# A nanobody interface on a Chitinophagaceae helix-turn-helix protein

The binder covered a surface where helices meet short loops, with charged and nonpolar side chains lying close together. That surface belonged to a helix-turn-helix domain protein from Chitinophagaceae, and the binder was a nanobody. All structures and binding effects described here were computed, and none was tested experimentally.

Target sequence: MRKRRPSARRPIAQELSAAETEKLLNKIGKALKNKRQVRTTLESFSYEINVSRSAMTRYESGGDMYLSTFLKLLHGLDIKPEEFFKDV

Starting nanobody: QVQLQQSGGGLVQAGGSLRLSCAASGRTDSSRAVGWFRQAPGKEREFVGGITAYLGTTTYADSVRGRFTISRDDAKATVYLQMNSLKPEDTAVYYCATGYILLGRFPEESFDIWGQGTQVTVSS

Here is the predicted structure of the unmutated complex.
């Protein structure tokens, strides 16, 4: 029977927990909703950017998304990423 | 509390050039696009061209495409409208405006902060 050797491990100073990730995604979702609301309705934006209303609702409620999807949303809203994160 | 100050208008002969300036003062949101509009006597205000906040993509009305160019100087918080090959039909009061746009579109309704207007007169 082959024995496994203990592997060397690098210390991790801090990990982002699932709860902390959810909190941050909720802040991002809320900021996204606020920025979209001053420009257009969810229905109109979803149609124009070709993203389902249910997907947009999920993103604005703290749902996870690809970074490329996020950048597509910011581009459609004409928002610089650095400006968006001033409110997160 | 953003204010737009315009300058650079005047009288010019047909075929001439002018550069209009639109300087923002006060705290500005970098997510605001800039649009240029004009209104000739007795006519509705019309879109001339605009520049998006994110990528700085420019769009022009067909009547000015190839003759007018929009540029931005971030250090001076100023947007320019370079007007070349001017025609008498370009005679109007020119306005710059800022607002939150969608999908690179510049409907007048998106613009809630306006400059004071600058007269441009093109003589034949």
């Amino acid at each position: 029977m082959r024995k496994r050797r203990p592997s060397a491990r690098r210390p991790i100073a801090q990990e982002l927990s699932a709860a902390e990730t959810e909190k941050l995604l909720n802040k991002i979702g809320k900021a996204l909703k606020n920025k979209r609301q001053v420009r257009t309705t969810l229905e109109s934006f979803s149609y124009e950017i070709n993203v389902s209303r249910s997907a947009m609702t999920r993103y604005e409620s703290g749902g996870d998304m690809y970074l490329s999807t996020f950048l597509k949303l910011l581009h459609g809203l004409d928002i610089k990423p650095e400006e968006f994160f001033k409110d997160v | 509390q953003v204010q737009l100050q315009q300058s650079g208008g005047g009288l010019v002969q047909a075929g001439g050039s002018l550069r209009l300036s639109c300087a923002a003062s006060g705290r500005t949101d970098s997510s605001r696009a800039v649009g240029w509009f004009r209104q000739a006597p007795g006519k509705e205000r019309e879109f001339v061209g605009g520049i998006t906040a994110y990528l700085g993509t420019t769009t022009y009305a067909d009547s000015v495409r190839g003759r007018f160019t929009i540029s931005r100087d971030d250090a001076k918080a100023t947007v320019y409208l370079q007007m070349n090959s001017l025609k008498p039909e370009d005679t109007a009061v020119y306005y710059c405006a800022t607002g939150y746009i969608l999908l690179g579109r510049f409907p007048e309704e998106s613009f809630d902060i306006w400059g004071q207007g600058t007269q441009v007169t093109v003589s034949s």

Residues were numbered sequentially along each chain, without an antibody numbering scheme. All substitutions were in the binder, and each variant was compared with the baseline, the best design up to that point.

## Target R39 and the D78–K80 loop

The first variant, Y100V, replaced a CDR3 tyrosine that rested against target R39. Predicted binding was essentially unchanged, and the baseline stayed. Valine still reached R39, suggesting that this contact did not require an aromatic ring.

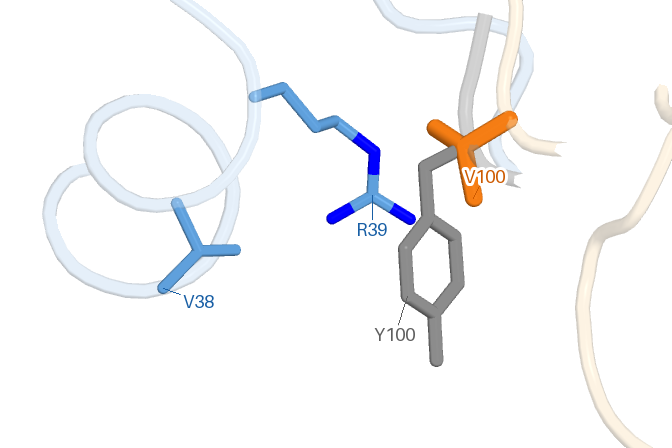
Y100V beside target V38 and R39, with the old side chain gray, the new one orange and target residues blue. Throughout, dashed lines are the polar contacts of just the one model drawn; a bond that most other predictions lack is treated as absent in the text.

Y54Q altered a CDR2 tyrosine that lay across target H75 and D78–P81 and hydrogen-bonded to D78 through its backbone. The substitution was predicted to weaken binding. Glutamine kept that bond and added one to the target K80 backbone, but lost H75 and P81. The new polar contact apparently could not compensate for the ring's broad surface.

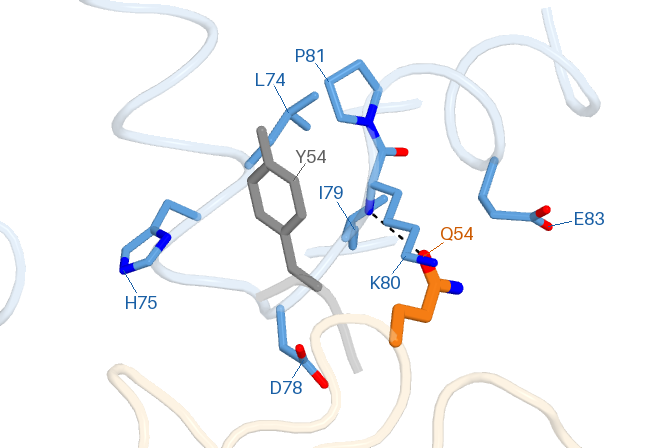
Y54Q with target L74, H75, D78–P81 and E83.

S31K lengthened a CDR1 serine that only grazed target R39, D78–K80 and E83. This variant came out behind in the prediction. The lysine sat near target K80, where the like charges probably repelled each other.

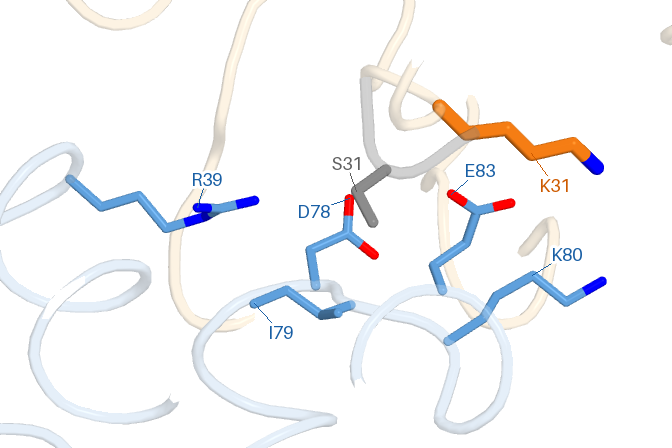
S31K with target R39, D78–K80 and E83.

Y100L, I101V and R105K were combined in CDR3, where the original residues touched target R39, touched D78 and formed a salt bridge with E48, respectively. The set was predicted to be tolerated but brought no clear gain, and was not kept. Each replacement retained its partner, consistent with preserved nonpolar character or charge.

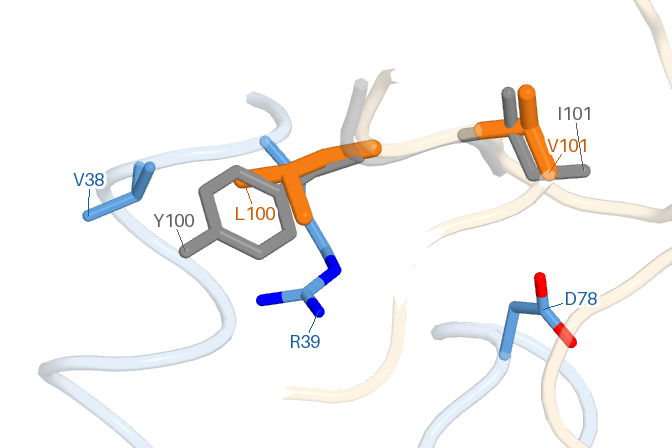
Y100L and I101V with target V38, R39 and D78.

The next variant carried D29R, A53G and L102F. Binder D29 had been near the similarly charged target E83, A53 had bonded to D78 through its backbone, and L102 had nestled against T40, F45 and L77. The combination was inferior by the score. Arginine found no stable partner, glycine kept the backbone bond, and phenylalanine met target R39 and T40 but left F45 and L77. Losing those nonpolar contacts may have mattered, although no substitution was isolated.

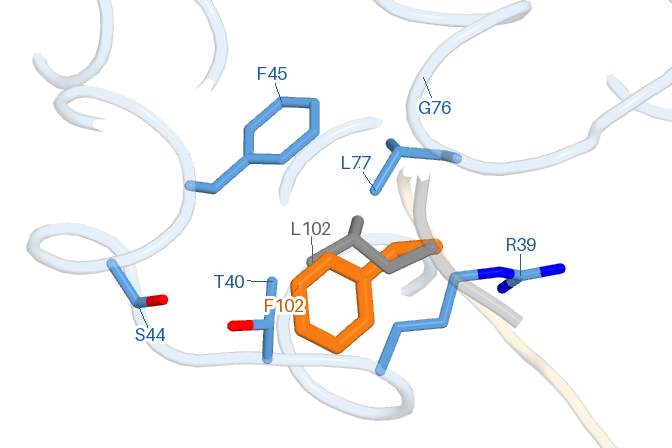
L102F with target R39, T40, F45 and L77.

## The surface around target H75 and D78

Y54F removed the hydroxyl from the tyrosine spanning target H75 and D78–P81. It was predicted to strengthen binding and became the baseline. Phenylalanine preserved the tyrosine's contacts and also reached target L74, while binder S31 gained a hydrogen bond to the target K80 backbone. The less polar ring probably settled more easily against this patch.

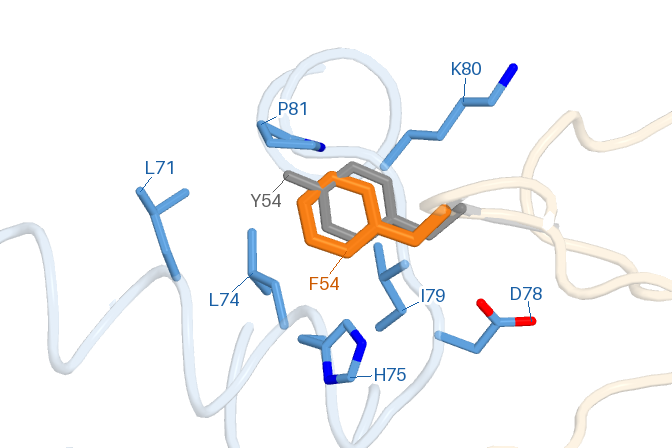
Y54F with target L71, L74, H75 and D78–P81.

L55Y enlarged the neighboring leucine, which leaned on target H75. By the model, this variant was less likely to bind. Tyrosine reached no new partner, while binder S31 lost target I79 and K80, and binder L102 lost target R39. The larger side chain may have nudged the other loops away.

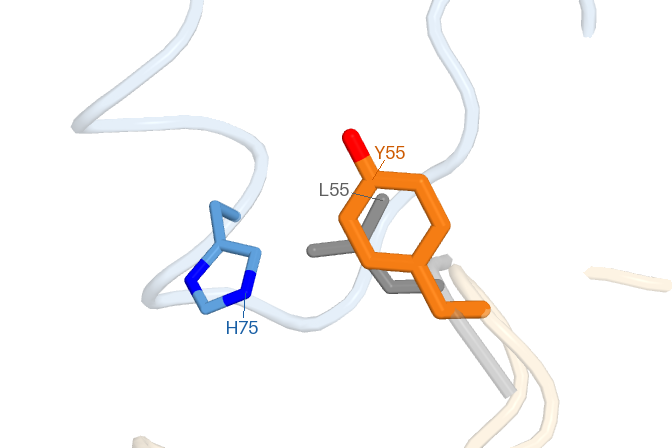
L55Y beside target H75.

S31N, Y100P and L102G were then introduced together. The serine had engaged target I79 and the K80 backbone, the tyrosine R39, and the leucine R39, T40 and L77. The variant fell far behind in the prediction, with no reliable bound arrangement. Proline restricts a backbone and glycine removes a side chain, so either could have disrupted CDR3, but the individual effects were unresolved.

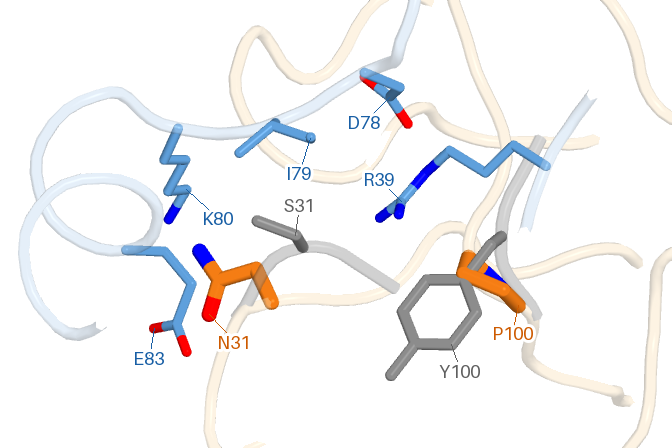
S31N and Y100P, superimposed on the baseline pose, with target R39, D78–K80 and E83.

A53P changed the alanine whose backbone hydrogen-bonded to target D78. It was predicted to be severely damaging, and the model could not place the binder with confidence. Proline lacks an amide hydrogen and constrains the loop, which may have disturbed the backbone's approach to D78.

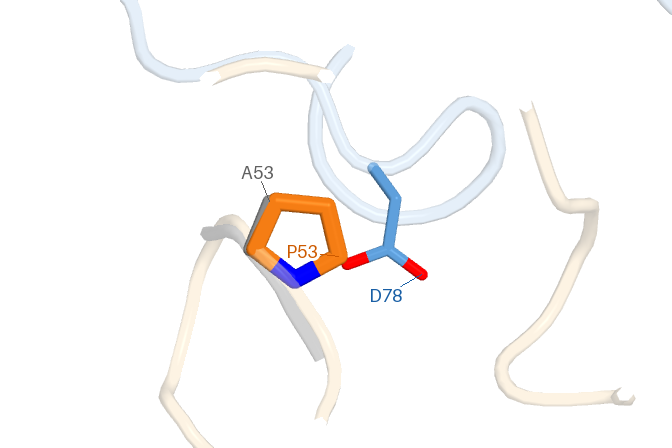
A53P beside target D78.

F54I exchanged the ring covering target L74, H75 and D78–P81 for a branched aliphatic side chain. The result was inferior by the score. Isoleucine held H75, D78 and I79 but lost L74, K80 and P81, suggesting that hydrophobicity was insufficient without the ring's reach.

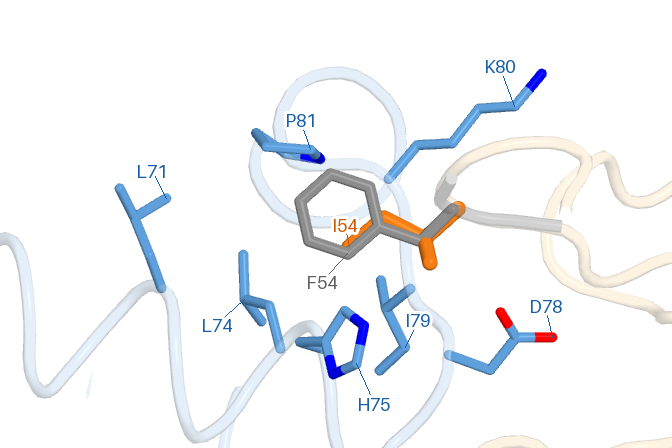
F54I with target L71, L74, H75 and D78–P81.

## CDR1 and CDR2 along target D78–D87

D29Y, L55Y and S110D formed the next variant. In the baseline, binder D29 lay against the acidic target E83, L55 touched H75, and S110 had no persistent partner. The combination came out ahead in the prediction, and all three substitutions were carried forward. Binder Y55 now lay along target K80, P81 and E82, hydrogen-bonding to E82, and binder R27 gained a salt bridge with target D87. Neither Y29 nor D110 made a lasting contact. Relief of repulsion near E83 may have helped, but credit could not be assigned. Since L55Y alone had been unfavorable, its effect apparently depended on its companions.

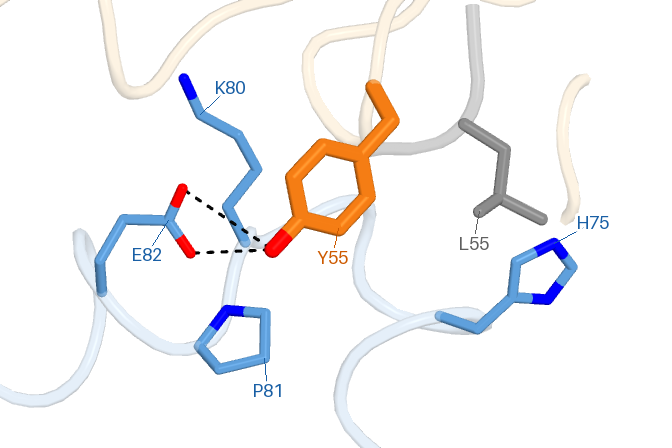
L55Y with target H75, K80, P81 and E82.

A33N, A53Q and Y55E replaced, in turn, an alanine that brushed target D78, an alanine bonded to D78, and the tyrosine along K80–E82. Together they were predicted to weaken binding greatly, and no dependable complex emerged. Crowding near target D78 and a new acid near E82 were both plausible causes.

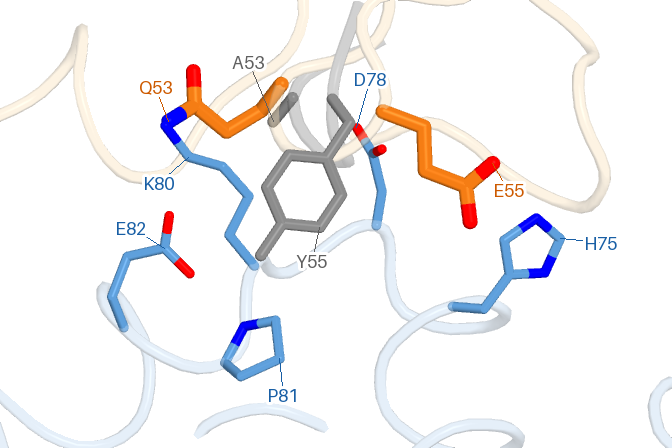
A53Q and Y55E, superimposed on the baseline pose, with target H75, D78 and K80–E82.

A53I added bulk to the alanine that both touched target D78 and bonded to it through the backbone. The variant was much less likely to bind, by the model, and its placement was uncertain. Along with the proline and glutamine variants, this suggested little room at position 53.

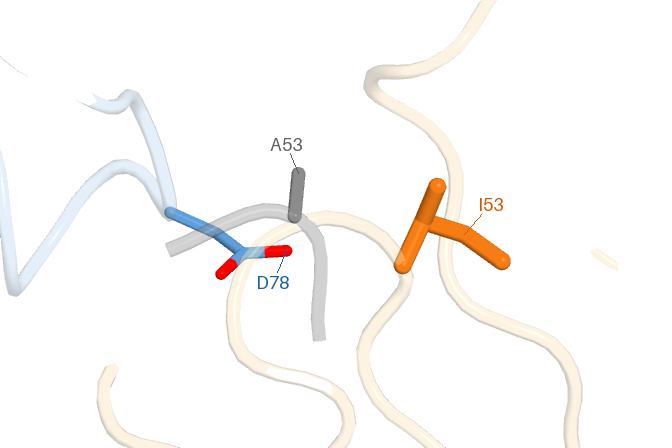
A53I beside target D78.

F54Q put an amide in place of the ring against target L74, H75 and D78–K80. It was markedly inferior by the score. Glutamine retained the backbone bond to D78 and reached E83, but lost L74, H75 and K80. Binder R27, S30 and S31 also lost contacts with target D87 or E83, so the ring may have helped to position CDR1.

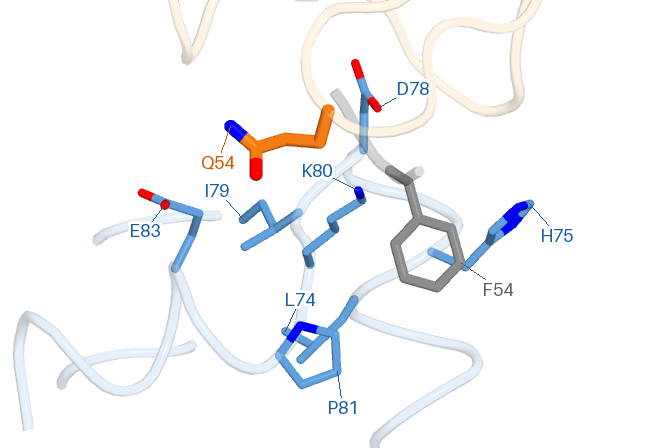
F54Q with target L74, H75, D78–P81 and E83.

S30N modified the serine that hydrogen-bonded to target E83. The substitution was predicted to be damaging. Asparagine touched E83 without forming that bond, and the salt bridge from binder R27 to target D87 disappeared. The short hydroxyl probably suited the spacing better.

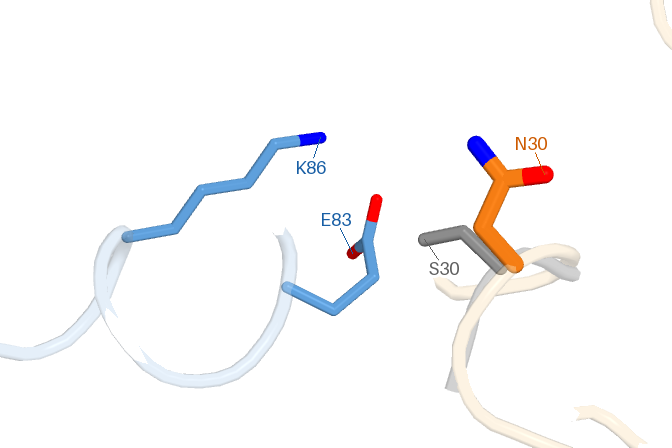
S30N with target E83 and K86.

## CDR3 against target R39, E48 and L77

L103K introduced a charge at the leucine that rested on target E48 and shared a backbone-to-backbone hydrogen bond with G76. It came out far behind in the prediction, without a trustworthy docked structure. Despite the nearby acid, the site seemed to favor a nonpolar side chain, though no contacts were available to confirm this.

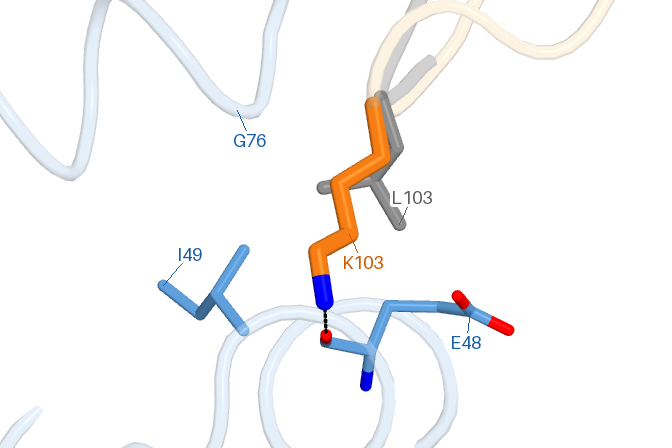
L103K with target E48, I49 and G76.

L102I moved the branch point of the leucine contacting target R39, T40, F45 and L77. It was predicted to be advantageous and was adopted as the baseline. Isoleucine kept R39, T40 and L77, lost F45 and gained nothing, so the contacts did not explain the improvement.

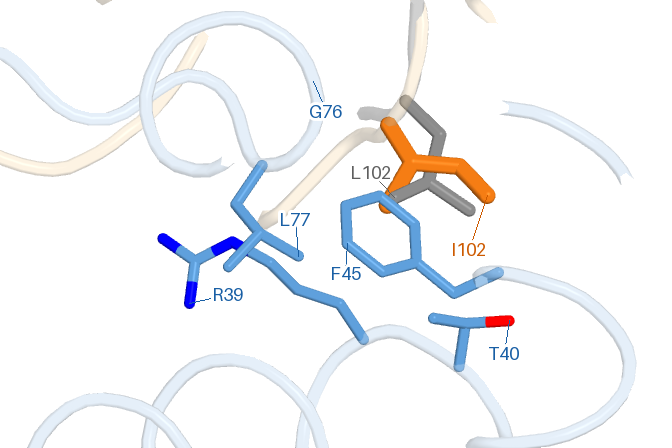
L102I with target R39, T40, F45, G76 and L77.

Y55L, Y100L and I102Q altered the residues that touched target K80–E82, V38 and R39, and R39, T40 and L77, respectively. This variant was predicted to weaken binding and was not retained. Binder L55 returned to target H75, giving up the E82 hydrogen bond, while L100 kept only R39 and Q102 only T40. Since Y100L had been tolerated in an earlier combination, the other substitutions were the likelier causes.

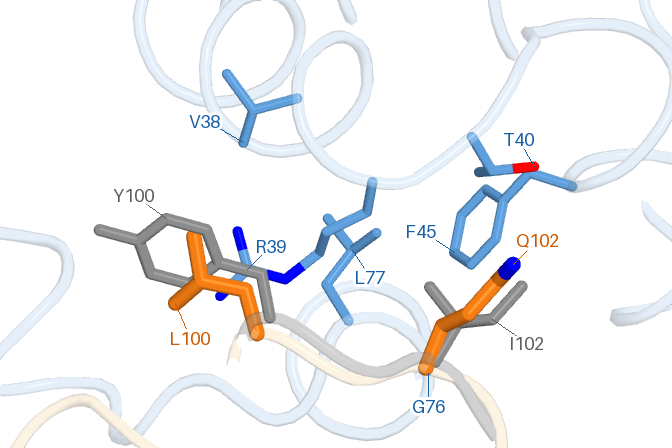
Y100L and I102Q with target V38, R39, T40, F45 and L77.

## What the predictions favored

The best design carried D29Y, Y54F, L55Y, L102I and S110D. Its interface was modeled with confidence, and it was far superior to the starting nanobody by the score.

Final nanobody: QVQLQQSGGGLVQAGGSLRLSCAASGRTYSSRAVGWFRQAPGKEREFVGGITAFYGTTTYADSVRGRFTISRDDAKATVYLQMNSLKPEDTAVYYCATGYIILGRFPEEDFDIWGQGTQVTVSS

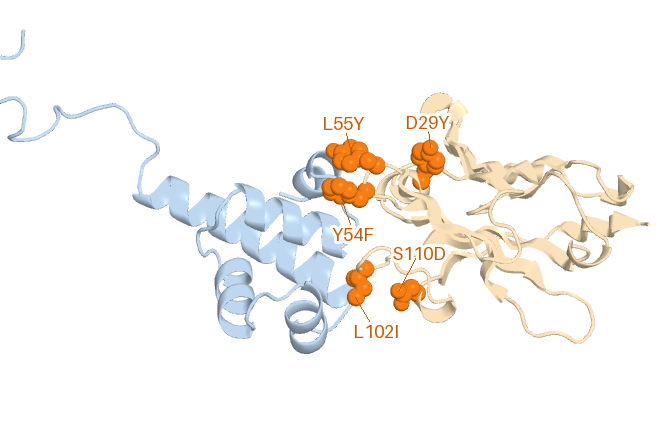
The final complex, with the target pale blue, the binder pale orange and side chains that differ from the start as orange spheres.

The predictions centered on target D78, held by backbone hydrogen bonds from binder positions 53 and 54. They favored a small residue at 53 and an aromatic ring at 54, preferably phenylalanine, across target L74, H75 and D78–K80. In CDR3, they favored branched nonpolar residues: isoleucine at 102 against target R39, T40 and L77, and leucine at 103 near G76 and E48. Position 100 accepted smaller nonpolar side chains.

At the acidic edges, the preferred design used binder S30 against target E83, R27 against E83 and D87, and a positive residue at 105 against E48. Tyrosine at 55 reached target E82, but was favored only alongside D29Y and S110D. The predictions argued against bulk or proline at 53, glutamine or isoleucine at 54, asparagine at 30, and lysine at 31 or 103.